Biochemist: The target is a bacterial HEPN domain-containing protein: MKKQAKAWLNSARDDLGVVEEIINRDDLTHMVAFHCQQAVEKSFKAVLEEYEQAVPRVHDLITLRHQIEKYIRLEVESDLLNQLNELYIDARYPSDFGLLPGGKPPKELAQKMHHLARKICETIEQS

The starting nanobody, numbered sequentially rather than by an antibody scheme, is: DVQLVESGGGLVQPGGSLRLSCAASESISGWSILAWYRQGPGEQRELVAVIKDDGIALYADSVKGRFTISRDNAKNMVYLLMSNLRPEDTAVYYCNRVGKTPWGQGTQVTVSS

Predicted complex (target, then binder):
Amino acid sequence: MKKQAKAWLNSARDDLGVVEEIINRDDLTHMVAFHCQQAVEKSFKAVLEEYEQAVPRVHDLITLRHQIEKYIRLEVESDLLNQLNELYIDARYPSDFGLLPGGKPPKELAQKMHHLARKICETIEQS
Amino acid sequence: DVQLVESGGGLVQPGGSLRLSCAASESISGWSILAWYRQGPGEQRELVAVIKDDGIALYADSVKGRFTISRDNAKNMVYLLMSNLRPEDTAVYYCNRVGKTPWGQGTQVTVSS
Repeated sequence: MKKQAKAWLNSARDDLGVVEEIINRDDLTHMVAFHCQQAVEKSFKAVLEEYEQAVPRVHDLITLRHQIEKYIRLEVESDLLNQLNELYIDARYPSDFGLLPGGKPPKELAQKMHHLARKICETIEQS
Repeated sequence: DVQLVESGGGLVQPGGSLRLSCAASESISGWSILAWYRQGPGEQRELVAVIKDDGIALYADSVKGRFTISRDNAKNMVYLLMSNLRPEDTAVYYCNRVGKTPWGQGTQVTVSS
């Protein structure tokens, strides 16, 4: 694995480290969603770095997943990936007009997002 | 080992403000996630704010709207601006990279009338 691709995965592990510290905090599920999205984004960017593609300055997980499909096979539930993509935006840019549907993700959804992010990161590390 | 020196704490009345500083012994430019934690009397250290290397900040609900985390990579500094302080904010405050050791000595914030 190239040095830069490994650096992306190390950075993804930093985001997962935050999630693991706070996963049981009901008041921090917005942080869980944000850092899970970051871990997935960086894991996808590690694949793009490894296969000599330009690494785009993009946060959109759907776009990044499409770009890596030709290099790796990932079984990813599309609905959960979409939810994570949407919650990242809401968690980063909350407004006085309540752009976050329901405020924060429920703890159960945050736990599913953590499982997804960890699984993706592990799959890419082992490939 | 990285050394972290927290400062700026003190005694303040409820509703007051303080600005905490954290000086790192090496460049923080490569550190993706920095955080402030606090530890109240008899309590475990808890994360209250994070800031990423791109400047995005997130907060625990108990401090959101009252605390602002920032970083100055050029000065190797992390800051926590605290406003509208309450007695429950009384704690020793620490900065660190998430999941890393060692810890600094922290800086005591005491909110009391």

Structural biologist: All the structures and binding outcomes here are computed from modelled complexes, not measured.

Biochemist: The first trial is V50A, in the binder's CDR2, where valine grazes the target's H35. How does this variant bind compared with the starting design?

Structural biologist: It is predicted to bind more weakly, and no reliable pose emerges. Valine may support neighbouring binder residues in a way the smaller alanine cannot.

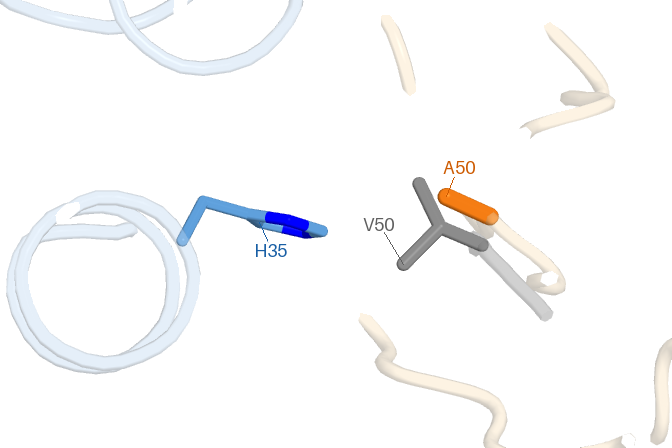
V50A beside the target's H35, with the old side chain gray, the new one orange and target residues blue. The close-ups each come from a single predicted structure, whose polar contacts are dashed; some don't hold up in repeat predictions, and the text doesn't count them.

Biochemist: In CDR1, S32 hydrogen-bonds to the target's D14. What is the expected outcome of S32N?

Structural biologist: Likely improved binding, so S32N is carried forward. Asparagine keeps the hydrogen bond and also rests against D14, although the binder's D61 loses contact with the target's D27. The longer polar side chain probably fits the acid more closely.

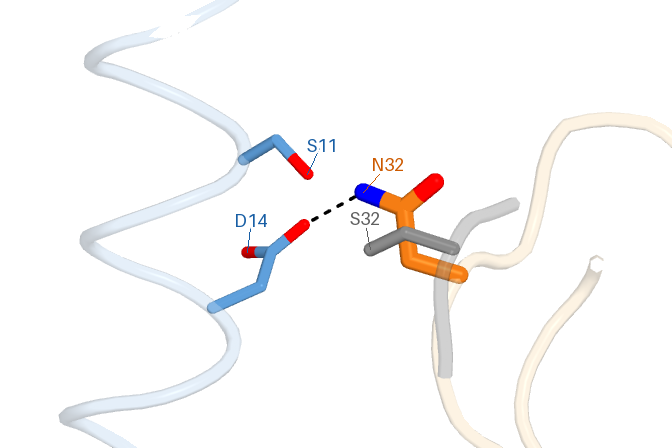
S32N with the target's S11 and D14.

Biochemist: V98, in CDR3, sits against the target's V18 and E21. True or false: with V98Y, the binder no longer binds as well as the best design so far.

Structural biologist: True, it is predicted to bind far less well. The model finds no convincing placement, perhaps because the ring is too bulky to lie against that target helix.

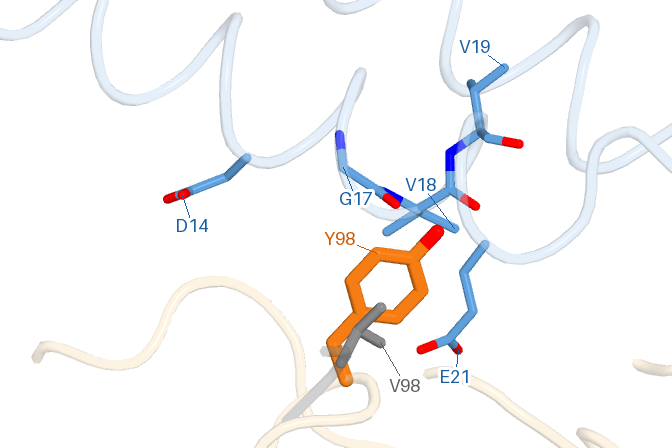
V98Y laid onto the earlier design's pose, near the target's G17, V18 and E21.

Biochemist: L58, in CDR2, lies against the target's M31, F34 and H35. Any binding benefit from L58F?

Structural biologist: None; it is a predicted liability. Phenylalanine keeps M31 and F34 but loses H35. Among other shifts, the binder's L47 leaves the target's M31, and its I56 leaves F34. The rigid ring seems to unsettle the surrounding hydrophobic packing.

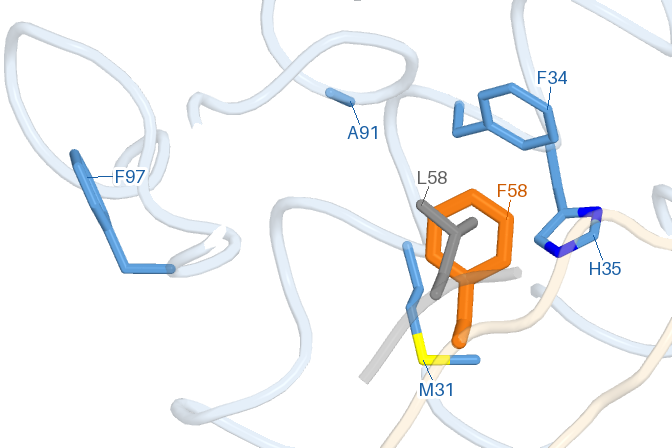
L58F with the target's M31, F34 and H35.

Biochemist: Back to V50 and its light touch on the target's H35. What consequence does V50S have?

Structural biologist: Predicted binding becomes weaker. Serine brushes the target's M31 and H35, while the binder's K52 loses its salt bridge to the target's D15, and its L58 loses H35. As with alanine, a smaller side chain may leave CDR2 poorly supported.

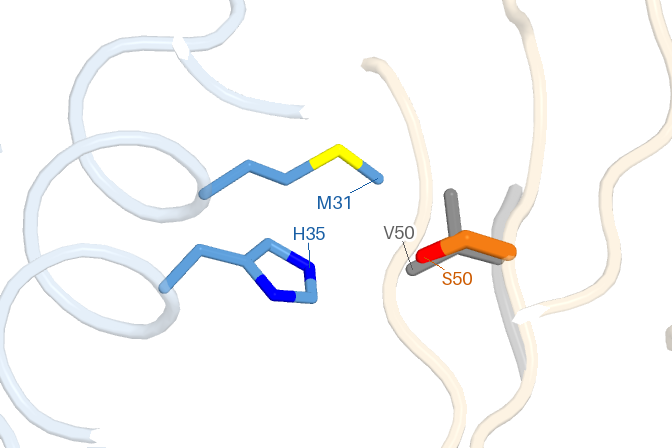
V50S near the target's M31 and H35.

Biochemist: V98G removes the side chain that meets the target's V18 and E21. How does that variant compare?

Structural biologist: It is expected to bind much more weakly than the best design so far, with no dependable pose. Glycine offers no side chain for packing and may loosen CDR3.

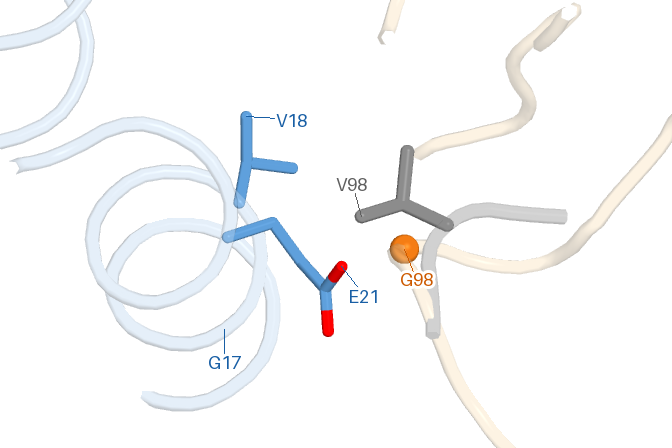
V98G opposite the target's G17, V18 and E21.

Biochemist: A57, in CDR2, makes no consistent contact with the target. What do you expect from A57I?

Structural biologist: Binding is likely severely impaired, and the complex cannot be modelled with confidence. Target contacts don't explain this; the added bulk might distort the binder's own loop.

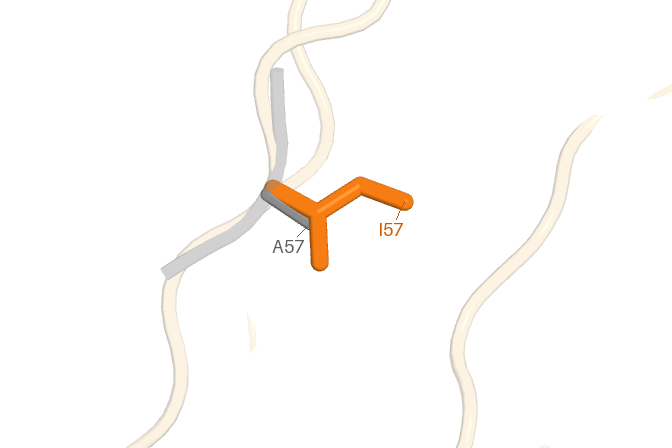
A57I, with no target residue close enough to draw.

Biochemist: L58D puts an acid where leucine meets the target's M31, F34 and H35. True or false: the binder no longer binds as well.

Structural biologist: True, predicted binding falls steeply, and no trustworthy pose remains. Burying a charge against methionine and phenylalanine probably costs the aspartate its water with little in return.

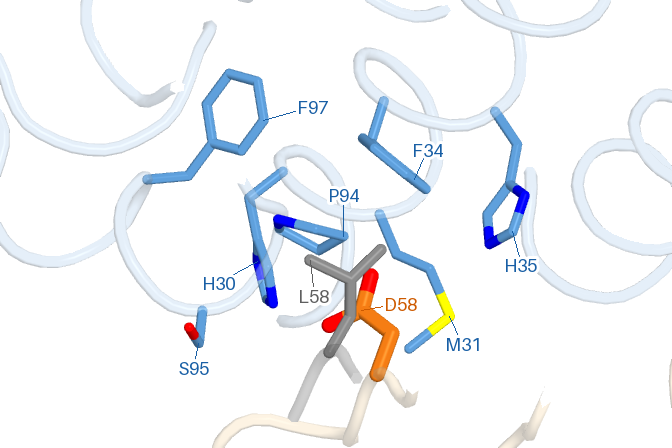
L58D with the target's H30, M31, F34 and H35.

Biochemist: Y59, also in CDR2, makes a backbone hydrogen bond to the target's H30. Any benefit from Y59H?

Structural biologist: No predicted benefit, and no harm. Histidine keeps that bond, which presumably depends little on the side chain. Tyrosine stays in the design.

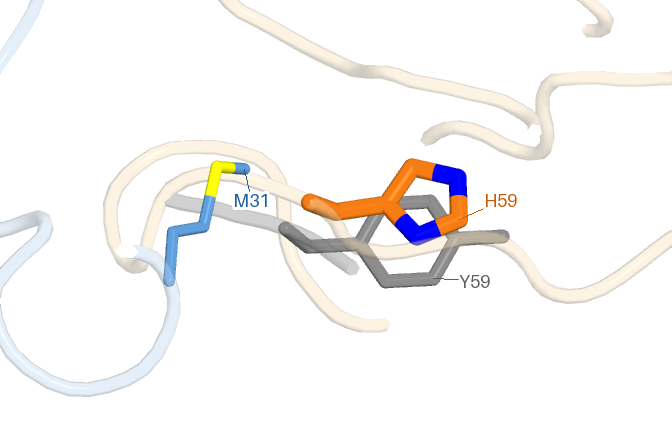
Y59H near the target's M31.

Biochemist: What does V98S do to binding, given valine's contacts with the target's V18 and E21?

Structural biologist: Binding becomes far weaker in the prediction, and the binder's placement is uncertain. Serine is probably too small and polar to cover V18.

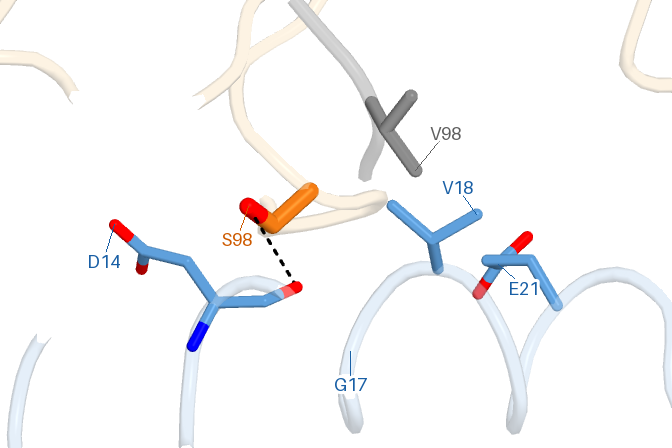
V98S facing the target's G17, V18 and E21.

Biochemist: A57Y replaces the alanine that has no steady partner on the target. How does this variant bind?

Structural biologist: Much more weakly than the best design so far, according to the model, which settles on no clear pose. Both isoleucine and tyrosine fare badly, suggesting little room here within the binder.

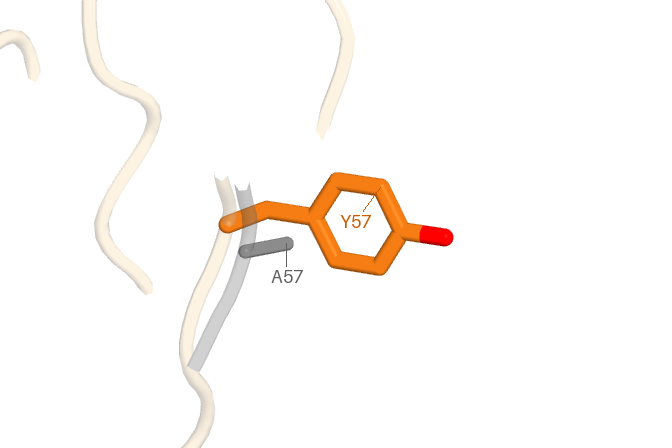
A57Y, with no target residue within drawing range.

Biochemist: K52, in CDR2, forms a salt bridge with the target's D15 and leans on its F34, but also sits near its positively charged K42. What is the outlook for K52H?

Structural biologist: Likely greatly improved, and K52H joins S32N in the best design so far. Histidine gives up the salt bridge, keeps F34 and hydrogen-bonds to the target's H35. Elsewhere, the binder's N32 gains a hydrogen bond to the target's S11, and its L58 loses H35. A compact, mostly neutral ring probably suits this aromatic patch while relieving the repulsion from K42.

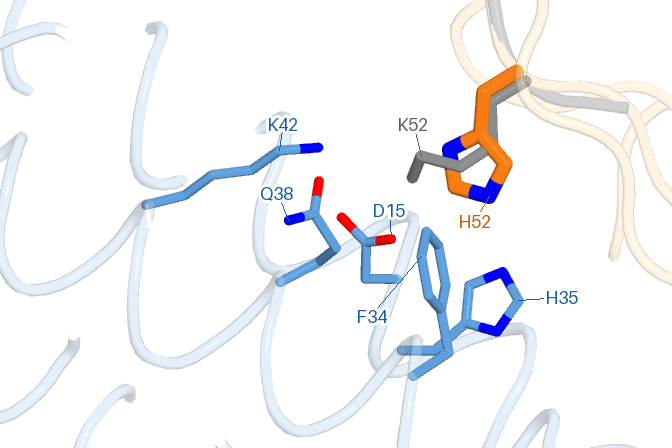
K52H among the target's D15, F34, H35 and K42.

Biochemist: I33, in CDR1, nestles against the target's D14, D15 and V18. True or false: with I33L, the binder no longer binds as well.

Structural biologist: True, it is predicted to bind far less well. Leucine keeps those partners and even reaches the target's H35, so the contacts don't explain the loss. Isoleucine's branch next to the backbone may matter for fit or loop shape.

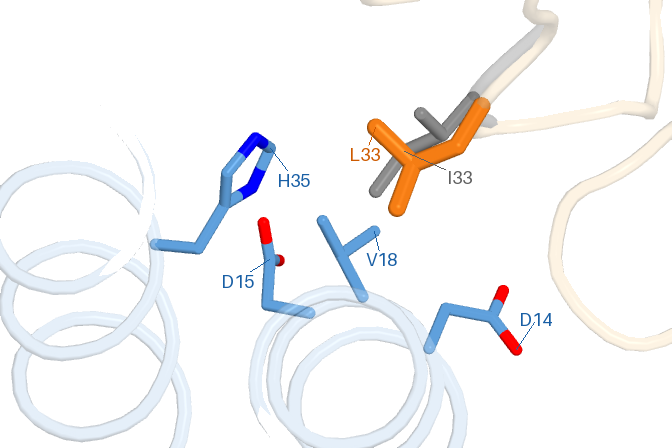
I33L with the target's D14, D15, V18 and H35.

Biochemist: Any benefit from V98T, where valine touches the target's V18 and E21?

Structural biologist: Neither benefit nor harm is predicted, so valine stays. Threonine keeps V18 but loses E21, while the binder's K100 gains a salt bridge to the target's D14. Threonine shares valine's size and branching, which may be why it is tolerated where serine is not.

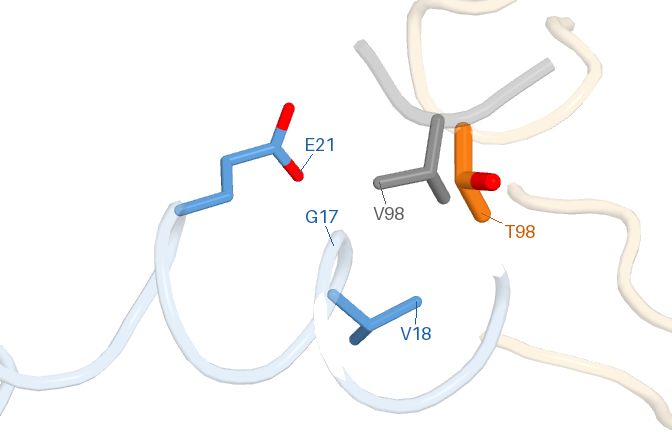
V98T alongside the target's G17, V18 and E21.

Biochemist: V98I adds a carbon to that same valine, against the target's V18 and E21. What is the consequence?

Structural biologist: Computed binding becomes weaker. Isoleucine retains both contacts and adds the target's G17, but the extra carbon may crowd the helix. Together, the variants here suggest a space just about valine's size.

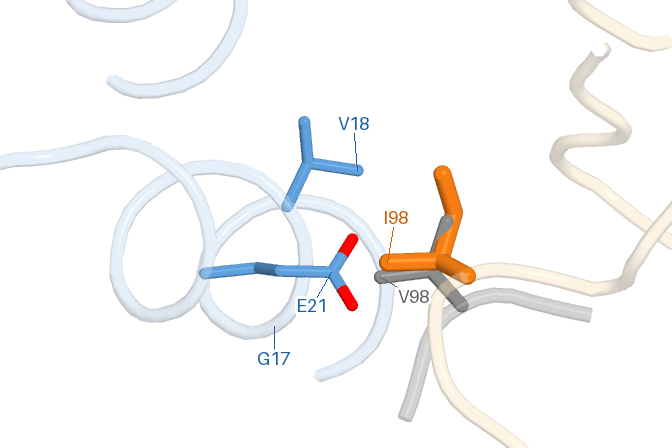
V98I against the target's G17, V18 and E21.

Biochemist: How does I33M bind, with methionine taking isoleucine's place on the target's D14, D15 and V18?

Structural biologist: Far more weakly than the best design so far, the model predicts. Those contacts persist, but the binder's H52 loses its hydrogen bond to the target's H35. Like leucine, methionine lacks a branch next to the backbone, so hydrophobicity alone seems insufficient.

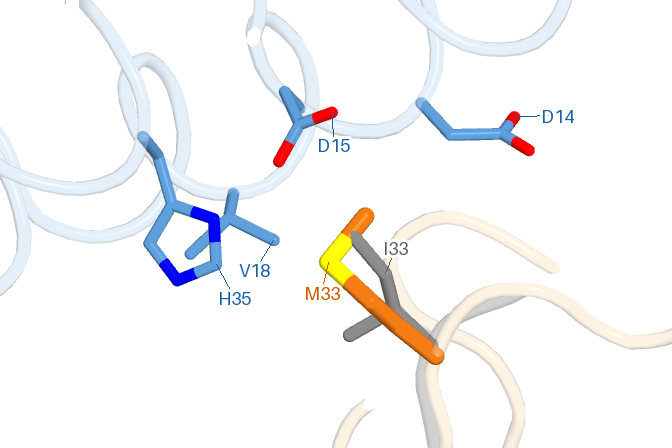
I33M near the target's D14, D15, V18 and H35.

Biochemist: L58 now rests on the target's M31 and F34. What is the expected outcome of L58Y?

Structural biologist: Likely greatly impaired. Tyrosine keeps M31 and both touches and hydrogen-bonds to the target's H35, but loses F34. The binder's H52 loses its own bond to H35, its Y59 loses the target's H30, and its L47 loses M31. Its D61 gains contacts with the target's D27, though that brings like charges together. As with phenylalanine, the ring appears to displace its neighbours.

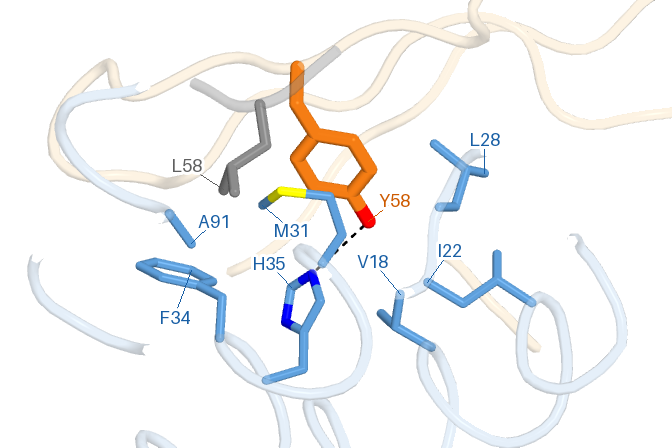
L58Y with the target's M31, F34 and H35.

Biochemist: Which design is best overall?

Structural biologist: S32N+K52H, predicted to bind far better than the start, with moderate confidence in its modelled interface: DVQLVESGGGLVQPGGSLRLSCAASESISGWNILAWYRQGPGEQRELVAVIHDDGIALYADSVKGRFTISRDNAKNMVYLLMSNLRPEDTAVYYCNRVGKTPWGQGTQVTVSS

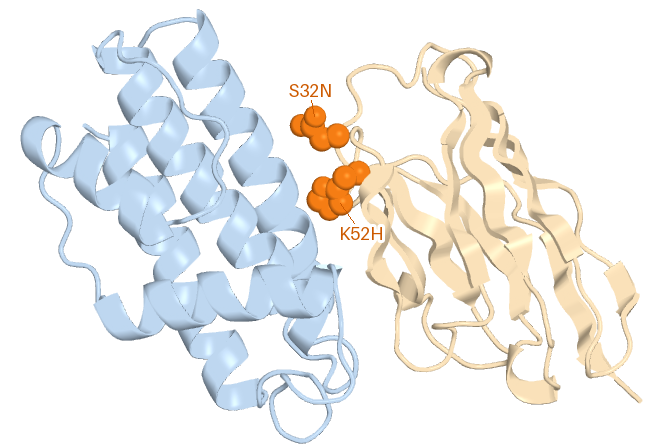
The final complex, with the target pale blue, the binder pale orange and the S32N+K52H side chains as orange spheres.

Biochemist: So what does this target want from a binder?

Structural biologist: The predictions favor a close fit to two helical patches. Against the target's D14, D15, V18 and E21, they favor isoleucine at binder position 33 and a small branched residue, valine or threonine, at 98. Asparagine suits 32, hydrogen-bonding to the target's S11 in the final model. Against the target's M31, F34 and H35, they favor leucine at 58 and histidine over lysine at 52, with valine at 50 and alanine at 57 probably supporting the loop.

Untested binder positions complete the interface: Y37 and G99 hydrogen-bond to the target's E21, E46 and D61 pair with its R25 and K104, and L47 and I56 cover its M31 and F34. Binder position 59 bonds through its backbone and accepts tyrosine or histidine.

The predictions argue against shrinking 50, enlarging 57, placing an aromatic ring or an acid at 58, using leucine or methionine at 33, or departing from valine's size at 98. Shape appears to matter more than simply adding contacts.